Editing an antibody Fv against a Sulfobacillus acyl-CoA thioester hydrolase

The target is an acyl-CoA thioester hydrolase from Sulfobacillus, or possibly one domain of it. The binder is an antibody Fv, made of a heavy and a light variable domain.

Target sequence: MQGILIGGKRFVHETEIRVRFCETDANKHVSQVSYVIYFEQARTEFIDSLIGEDFDWWSERYSLVLARQSISYLAPAYFRQVLKVYTGIASIGRSSLNLYHLVIEKEHGTLIANQDSTIVLIDQETQRSHAWPDSFRERVIALLNDDVS

Starting Fv: VH: EVQLQESGPSLVKPSQTLSLTCSVTGDSVELQAWSWIRKFPGNKLEYMGYIGVPGETHYHPSLKSRISITRDTSKNQYYLQLNSVTTEDTATYYCASVSGDVWGAGTTVTVSS VL: DIVLTQSPATLSVTPGDSVSLSCRASQSVYPFLHWYQQKSHESPRLLIKYASTLVSGIPSRFSGSGSGTDFTLSINSVETEDFGMYFCQQSKSKTRTFGGGTKLEIK

Here is the predicted structure of the unmutated complex.
């Protein structure tokens, strides 16, 4: 993974998606629901790249919850295309992380969709937000401050 | 509401470099993929190449040694540079979105001594 | 390069006729085949994208079909504004190519 600058925003993670037939609708292009799945995959892959062993990320006690997202559908994508989902960080709070994504068609570099979202770390036993582990927060801040090209 | 406008010389001498500018309004130049396409006398179209949103370029193999497509986000423009032109490069040059739904009006360039 | 061969080179018709324009690719490109119209002194205009998807604002008398290597643009009941050049274009390859064009002219 290498950071790049697109439209004045920094992107630090890439996820590659091969569009499958089941992800298209009767109009032969990728359905709106499929993009939600692509963003979920990109988000999950990015978070997985930052988690360490200093916190019990996979217990039933802690959950990453998508609190909000906003999706713009800018151009259609089609079966057999390859898409790249770029992920960047807008900001980090105590228990929240604001992300943004671009979807680019790989072969010709056309912009397909964008998204921004907020995820929150929840303690399922208390049902309240839980602060990010210090190491996770430090890794996010390092990416926010990284000078990439 | 996205609009494209080509600008540049209408006459270029053989062996010189042809430089064209596409001015983009109504959208940010770095948030679309943009192409250069030319129409020869005789109504034949050639897809010369494009620049994608991430900034990667692709050029027609027959032009690869002498073509360059670049963009300037501060001016909201993208450019064609074609080196070592010959009379075979006489054409109407269009800027267009890679999606093909937005085109400039075209600019006719004659290569003649 | 993927070669696109359009036929016929010229098609002379009377307004009200229905016509079909052919585009044959040297290798399979479906669905990455698009159709453009270019009238005299105008820029190309996208009519059909991805073989069969009609572009918003294009009259419903235009339609596209085909698969594999063989593609057809159909115009049902040609109108006087339809005369001009028609090009197919493929985007299967990074090296995008156009067909040689079909001139639709009044008989």
């Amino acid at each position: 993974m290498q950071g790049i600058l697109i439209g004045g925003k920094r992107f630090v993670h890439e996820t590659e998606i091969r569009v499958r037939f089941c992800e298209t609708d009767a109009n032969k292009h990728v359905s709106q629901v499929s993009y939600v799945i692509y963003f979920e995959q990109a988000r999950t892959e990015f978070i997985d790249s930052l988690i360490g062993e200093d916190f019990d990320w996979w217990s039933e006690r802690y959950s990453l919850v998508l609190a909000r997202q906003s999706i713009s559908y800018l151009a259609p994508a089609y079966f057999r295309q390859v898409l790249k989902v770029y992920t960047g960080i807008a900001s980090i709070g105590r228990s929240s992380l604001n992300l943004y994504h671009l979807v680019i068609e790989k072969e010709h570099g056309t912009l397909i969709a964008n998204q921004d979202s907020t995820i929150v770390l929840i303690d399922q036993e208390t049902q309240r937000s839980h602060a990010w582990p210090d190491s996770f927060r430090e890794r996010v801040i390092a990416l926010l401050n990284d000078d990439v090209s | 509401e996205v609009q494209l406008q080509e600008s540049g010389p209408s006459l270029v001498k053989p062996s010189q470099t042809l430089s064209l500018t596409c001015s983009v309004t109504g959208d940010s130049v770095e948030l679309q993929a943009w192409s250069w396409i030319r129409k020869f006398p005789g109504n034949k179209l050639e897809y010369m190449g494009y620049i994608g949103v991430p900034g990667e370029t692709h050029y027609h193999p027959s032009l690869k040694s002498r073509i360059s497509i670049t963009r300037d986000t501060s001016k909201n423009q993208y450019y064609l540079q074609l080196n070592s032109v010959t009379t075979e490069d006489t054409a109407t040059y269009y800027c267009a979105s890679v999606s093909g739904d937005v085109w400039g009006a075209g600019t006719t360039v004659t290569v003649s001594s | 390069d993927i070669v696109l061969t359009q036929s016929p080179a010229t098609l002379s018709v009377t307004p009200g006729d229905s016509v079909s324009l052919s585009c044959r690719a040297s290798q399979s490109v479906y669905p990455f085949l698009h159709w453009y119209q270019q009238k005299s002194h105008e820029s190309p205009r996208l009519l059909i994208k991805y073989a069969s998807t009609l572009v918003s604002g294009i009259p419903s008398r235009f339609s596209g079909s085909g698969s594999g290597t063989d593609f057809t643009l159909s115009i049902n009941s040609v109108e006087t504004e339809d005369f001009g050049m028609y090009f197919c274009q493929q985007s299967k390859s990074k090296t995008r190519t156009f067909g040689g064009g079909t001139k639709l002219e009044i008989k």

The site on the target combines strands and loops. One part runs from Ile104 through the loop residues Glu107 and His108 into a strand carrying Gly109, Thr110 and Leu111. The other parts are Ile4, Ile6, Gly7 and Gly8 near the N-terminus, the stretch from Tyr78 to Gln81, and Lys28 and Tyr86.

Binder residues carry the prefix H: or L: for the heavy or light chain, and residues without a prefix belong to the target. Numbering is sequential along each chain and follows no antibody scheme. Every structure here, and every gain, loss or tie, is a computed estimate and not a measurement. Each design is made from and compared with the reference, the best design so far, which at first is the starting Fv.

1. With phenylalanine in place of H:Tyr50 (CDR-H2) and arginine in place of L:Lys94 (CDR-L3), the design scores far above the reference. The tyrosine lies against target His108 and hydrogen bonds to the backbone of Glu107. Phenylalanine keeps the ring contact but has no hydroxyl for that bond. Meanwhile the arginine, which rests on Glu107 as the lysine does, adds its own hydrogen bond to that residue's backbone. Its long reach and extra hydrogen-bond donors may suit this loop, though the gain cannot be divided between the edits. Both are carried forward.

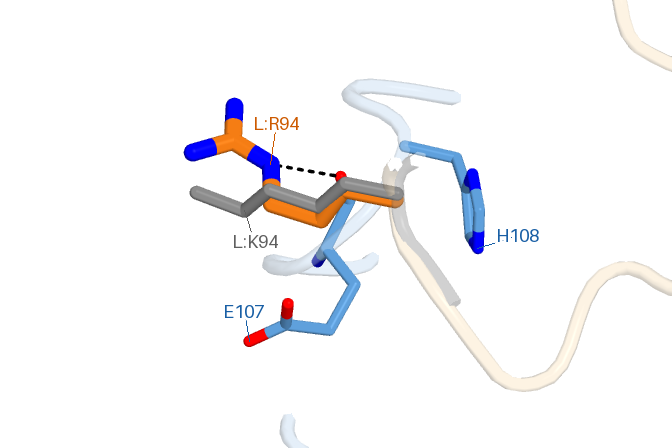
Arginine in place of L:Lys94 beside target Glu107 and His108, with the old side chain gray, the new one orange and the target's residues blue. Dashes in these pictures mark polar contacts in a single prediction; the text goes by what most predictions agree on, which may be fewer bonds.

2. Asparagine in place of H:Ala33 (CDR-H1) has a strongly negative predicted effect. The alanine's methyl group sits against target Thr110, whereas the edited Fv cannot be placed on the target with confidence. Since this is the only edit, the loss belongs to it. A likely reading is that the spot is too tight for a larger, polar side chain. The alanine stays.

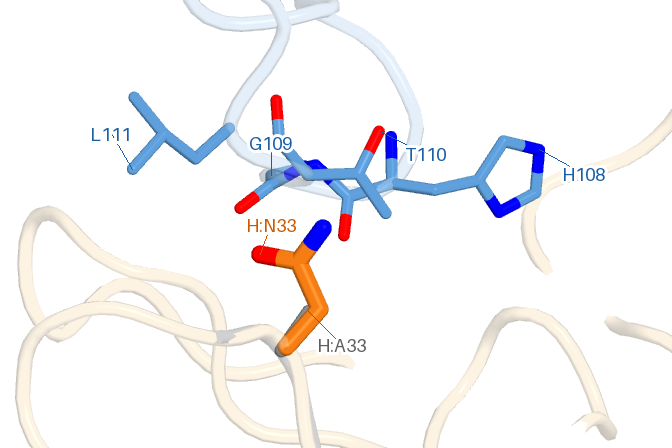
Asparagine in place of H:Ala33, laid onto the reference pose, with target His108, Gly109, Thr110 and Leu111.

3. Isoleucine in place of H:Gly52 (CDR-H2), together with leucine in place of L:Arg94, scores far below the reference. The glycine only grazes target His108 and Gly109, and the arginine hydrogen bonds to the Glu107 backbone. No reliable binding geometry emerges after the edits. A branched side chain could crowd the space at H:52, and leucine cannot supply the arginine's bond, so either might be responsible. Neither is kept.

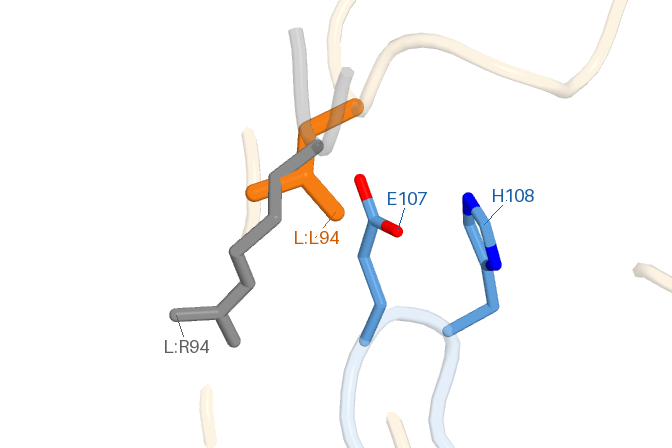
Leucine in place of L:Arg94, shown with target Glu107 and His108.

4. Leucine in place of H:Phe50 and lysine in place of L:Arg94 are predicted to destabilize the complex severely. The reference has a ring against target His108 and an arginine bonded to Glu107, while this design has no dependable pose. Lysine at L:94 is compatible with a modelled complex in the starting Fv, which casts some suspicion on the leucine, a poorer match for the flat histidine ring. That lysine is paired with H:Tyr50, however, so the comparison is not clean. The reference stands.

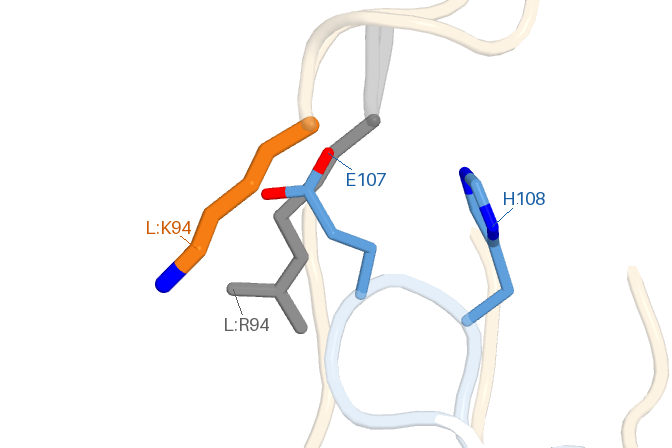
Lysine in place of L:Arg94 next to target Glu107 and His108.

5. For leucine in place of H:Gly52 plus arginine in place of H:Val98 (CDR-H3), the predicted effect is strongly negative. The valine makes a compact nonpolar contact with target Thr110, and the glycine lies at the edge of His108 and Gly109. Both replacements add bulk around the same short stretch of target, and one adds a charge. Crowding could explain why the model no longer settles on a complex. Both edits are dropped.

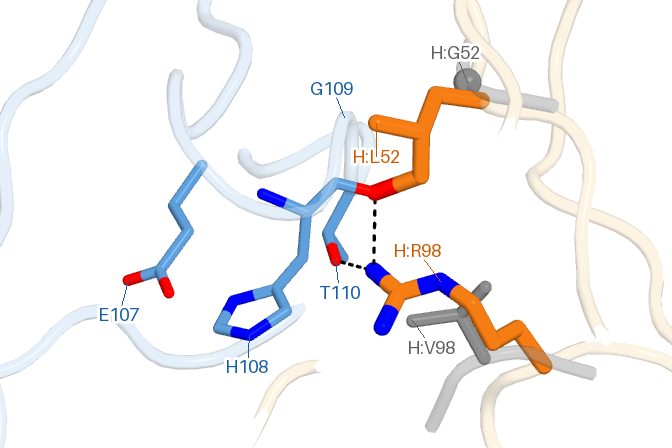
Arginine in place of H:Val98 and leucine in place of H:Gly52, with target residues Glu107 through Thr110.

6. Tryptophan in place of H:Leu31 and leucine in place of H:Ala33, both in CDR-H1, leave the design scoring far below the reference. H:Leu31 only brushes target Gly7 and Leu111, while H:Ala33 meets Thr110. With the larger residues, the Fv's placement becomes uncertain. Together with design 2, this suggests that H:33 has little room for polar or nonpolar growth, although the tryptophan could be just as much at fault. The reference is unchanged.

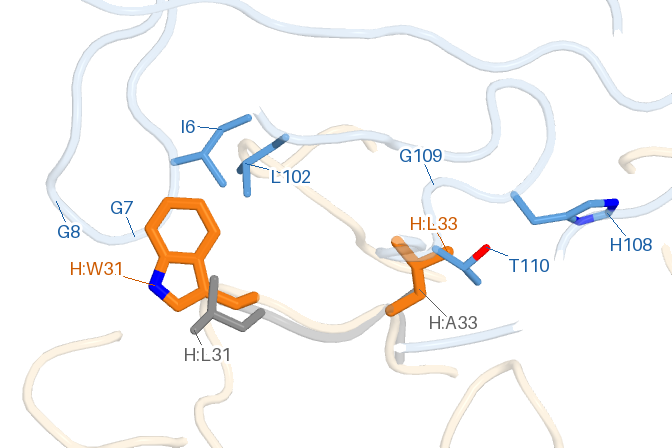
Leucine in place of H:Ala33 and tryptophan in place of H:Leu31, laid onto the reference pose near target Ile6, Gly7, Gly109 and Thr110.

7. The pairing of lysine in place of H:Glu30 (CDR-H1) with lysine in place of L:Arg96 (CDR-L3) is predicted to destabilize the complex greatly. In the reference, the glutamate touches target Gly7, and the arginine both lies against His108 and hydrogen bonds to it. The new design yields no trustworthy contacts to compare. One edit reverses a charge, and the other keeps its charge but gives up arginine's flat guanidinium group. Either could matter, and neither is retained.

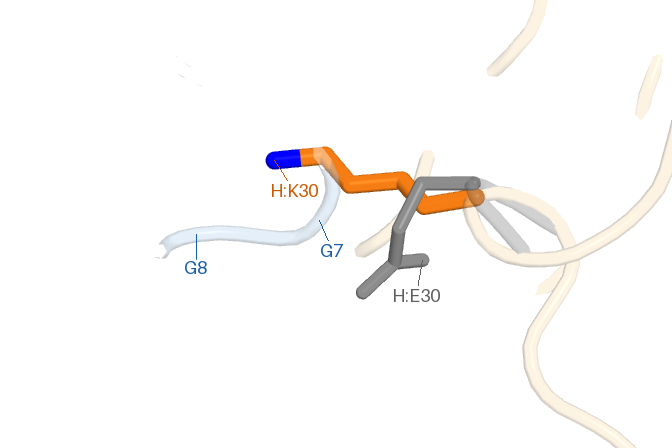
Lysine in place of H:Glu30 beside target Gly7 and Gly8.

8. With arginine in place of L:Phe32 (CDR-L1) and phenylalanine in place of L:Tyr50 (CDR-L2), the design scores below the reference. Each new residue keeps its predecessor's partner, target Gln81 for L:32 and Tyr78 for L:50. Elsewhere, H:Leu31 gains contact with Gly7 and H:Pro54 loses contact with Gly109. These small shifts do not clearly explain the drop. The edits are set aside.

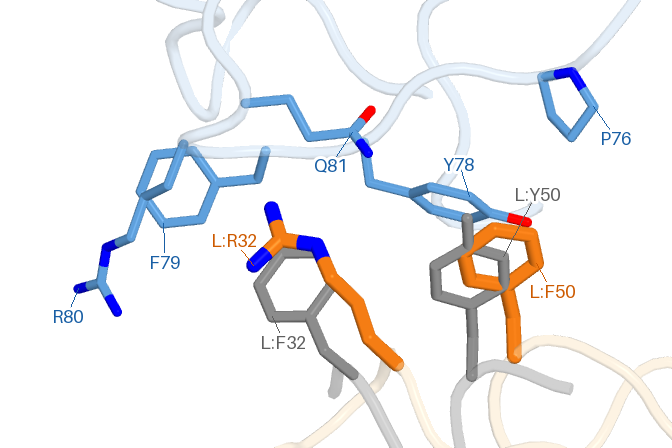
Arginine in place of L:Phe32 and phenylalanine in place of L:Tyr50, with target Pro76, Tyr78, Arg80 and Gln81.

9. Aspartate in place of H:Glu30 is predicted to stabilize the complex. The glutamate merely rests against target Gly7, whereas the aspartate, one carbon shorter and with the same charge, hydrogen bonds to its backbone. Glycine offers little except backbone, and the shorter side chain seems to put an acceptor at a suitable distance. H:Leu31 also settles against Gly7 and L:Phe32 reaches Tyr78, while H:Pro54 loses touch with Gly109. This design becomes the reference.

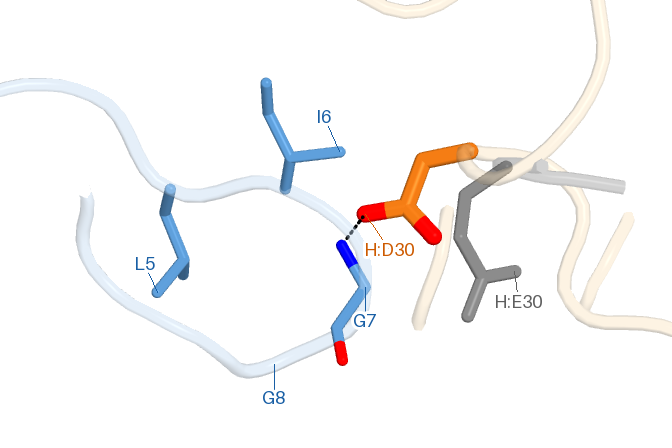
Aspartate in place of H:Glu30, shown with target Leu5, Ile6, Gly7 and Gly8.

10. Serine in place of L:Tyr50, combined with glycine in place of L:Arg94, has a large negative predicted effect. In the current reference, the tyrosine covers target Pro76 and Tyr78, and the arginine forms a salt bridge with Glu107 as well as bonding to its backbone. The small replacements can offer little of this, and no convincing pose is found. Removing side-chain contacts from separate parts of the site is the probable cause. Both edits are discarded.

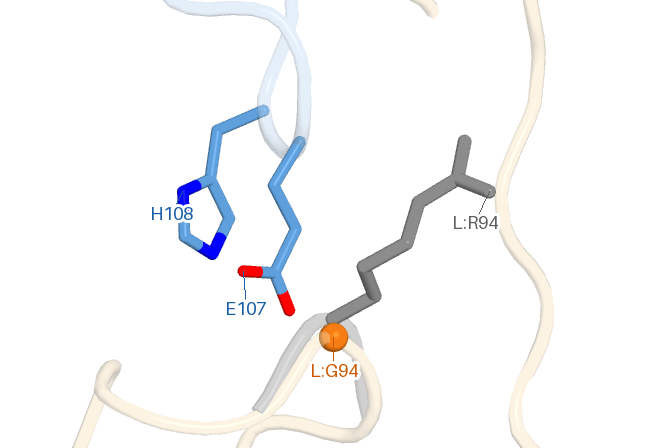
Glycine in place of L:Arg94 near target Glu107 and His108.

11. Glutamine in place of H:Leu31 and histidine in place of L:Arg96 give a design that scores far below the reference. The leucine lies against target Gly7 and the arginine hydrogen bonds to His108, but the edited Fv has no well-defined position on the target. Glutamine makes a nonpolar contact polar, while histidine is shorter than arginine and mostly uncharged. As in design 7, the edit at L:96 has a companion, so its own cost is unknown. The reference holds.

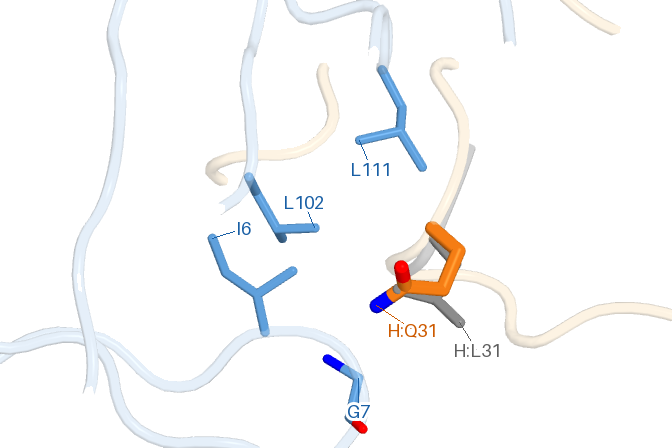
Glutamine in place of H:Leu31, laid onto the reference pose, with target Ile6, Gly7, Leu102 and Leu111.

12. With arginine in place of L:Pro31 (CDR-L1) and isoleucine in place of L:Tyr50, the predicted effect is positive. The proline's contact with target Tyr78 goes, and the arginine sits near Lys28, a pairing of like charges that would normally be unfavorable. Isoleucine keeps the tyrosine's contact with Tyr78 but not the one with Pro76. Nearby, L:Tyr30 gains a contact with Arg80, so a small rearrangement of CDR-L1 may help, but the contacts do not fully account for the gain. Both edits enter the reference.

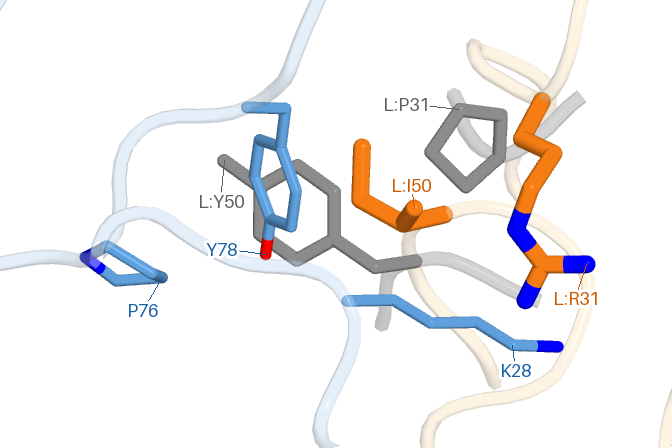
Isoleucine in place of L:Tyr50 and arginine in place of L:Pro31, with target Lys28, Pro76 and Tyr78.

13. Asparagine in place of H:Gly52 and leucine in place of H:Pro54, both in CDR-H2, score below the reference. The asparagine presses on target Gly109, which the glycine only skims. The leucine keeps the proline's contact with Tyr86 but trades Ile104 for Ile6. H:Ala33 loses Thr110, H:Val53 no longer packs against Gly109, and L:Arg94 now bonds to Glu107 through its own backbone instead of to the target's. So H:52 can hold a side chain, but this pair of edits appears to unsettle the surrounding fit. Neither is adopted.

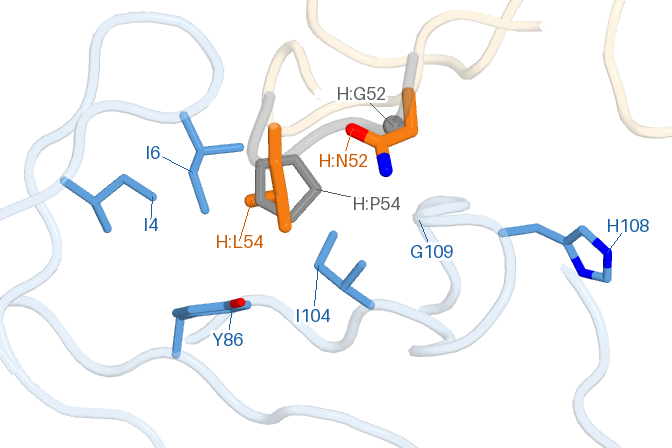
Leucine in place of H:Pro54 and asparagine in place of H:Gly52, among target Ile6, Tyr86, Ile104 and Gly109.

14. Aspartate in place of H:Leu31 is predicted to destabilize the complex sharply. The leucine rests on target Gly7, and this edit alone is enough to leave the Fv without a credible pose. It puts a charge at a nonpolar contact, directly beside the negative H:Asp30, which may be costly. Tryptophan and glutamine also fare badly here, albeit alongside other edits, so both size and nonpolar character may count. The leucine is kept.

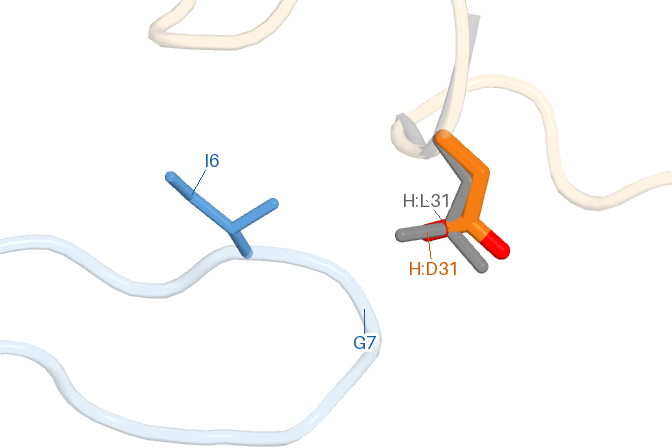
Aspartate in place of H:Leu31, laid onto the reference pose beside target Ile6 and Gly7.

The best design overall is design 12, which scores far above the starting Fv and has a confidently predicted interface. It differs from the start by H:Asp30, H:Phe50, L:Arg31, L:Ile50 and L:Arg94.

Final Fv: VH: EVQLQESGPSLVKPSQTLSLTCSVTGDSVDLQAWSWIRKFPGNKLEYMGFIGVPGETHYHPSLKSRISITRDTSKNQYYLQLNSVTTEDTATYYCASVSGDVWGAGTTVTVSS VL: DIVLTQSPATLSVTPGDSVSLSCRASQSVYRFLHWYQQKSHESPRLLIKIASTLVSGIPSRFSGSGSGTDFTLSINSVETEDFGMYFCQQSKSRTRTFGGGTKLEIK

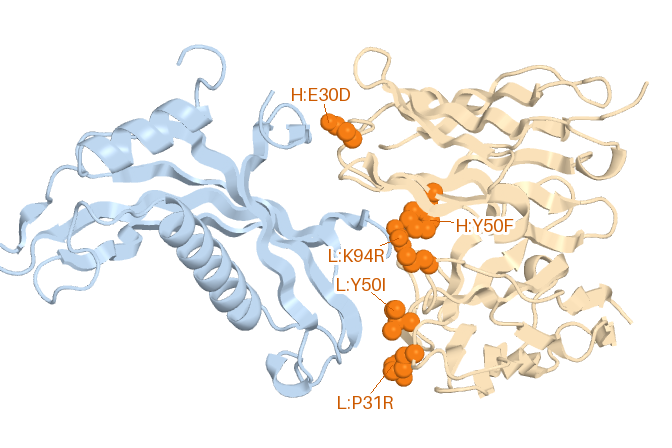
The whole final complex, with the target pale blue, the binder pale orange and the side chains that differ from the start as orange spheres.

The predictions favor a binder that closely surrounds the target from Glu107 to Thr110. That means arginine at L:94 for a salt bridge and a hydrogen bond with Glu107, and an aromatic ring at H:50 and arginine at L:96 against His108, though none of these is tested alone. Small nonpolar residues, H:Ala33 and H:Val98, meet Thr110. The backbones of L:Ser93 and H:Val53 bond to His108 and Gly109 respectively, while H:Pro54 covers Tyr86 and Ile104.

At target Gly7, the predictions favor a short acidic side chain at H:30 next to leucine at H:31. Around Tyr78 they favor nonpolar contact from L:Phe32 and L:50, where a ring is not required, and they tolerate arginine at L:31 despite nearby Lys28.

The clearest things to avoid, each shown by a single edit, are asparagine at H:33 and aspartate at H:31. The paired edits also argue, less directly, against adding bulk at H:33, H:52 or H:98 and against giving up the arginines of CDR-L3.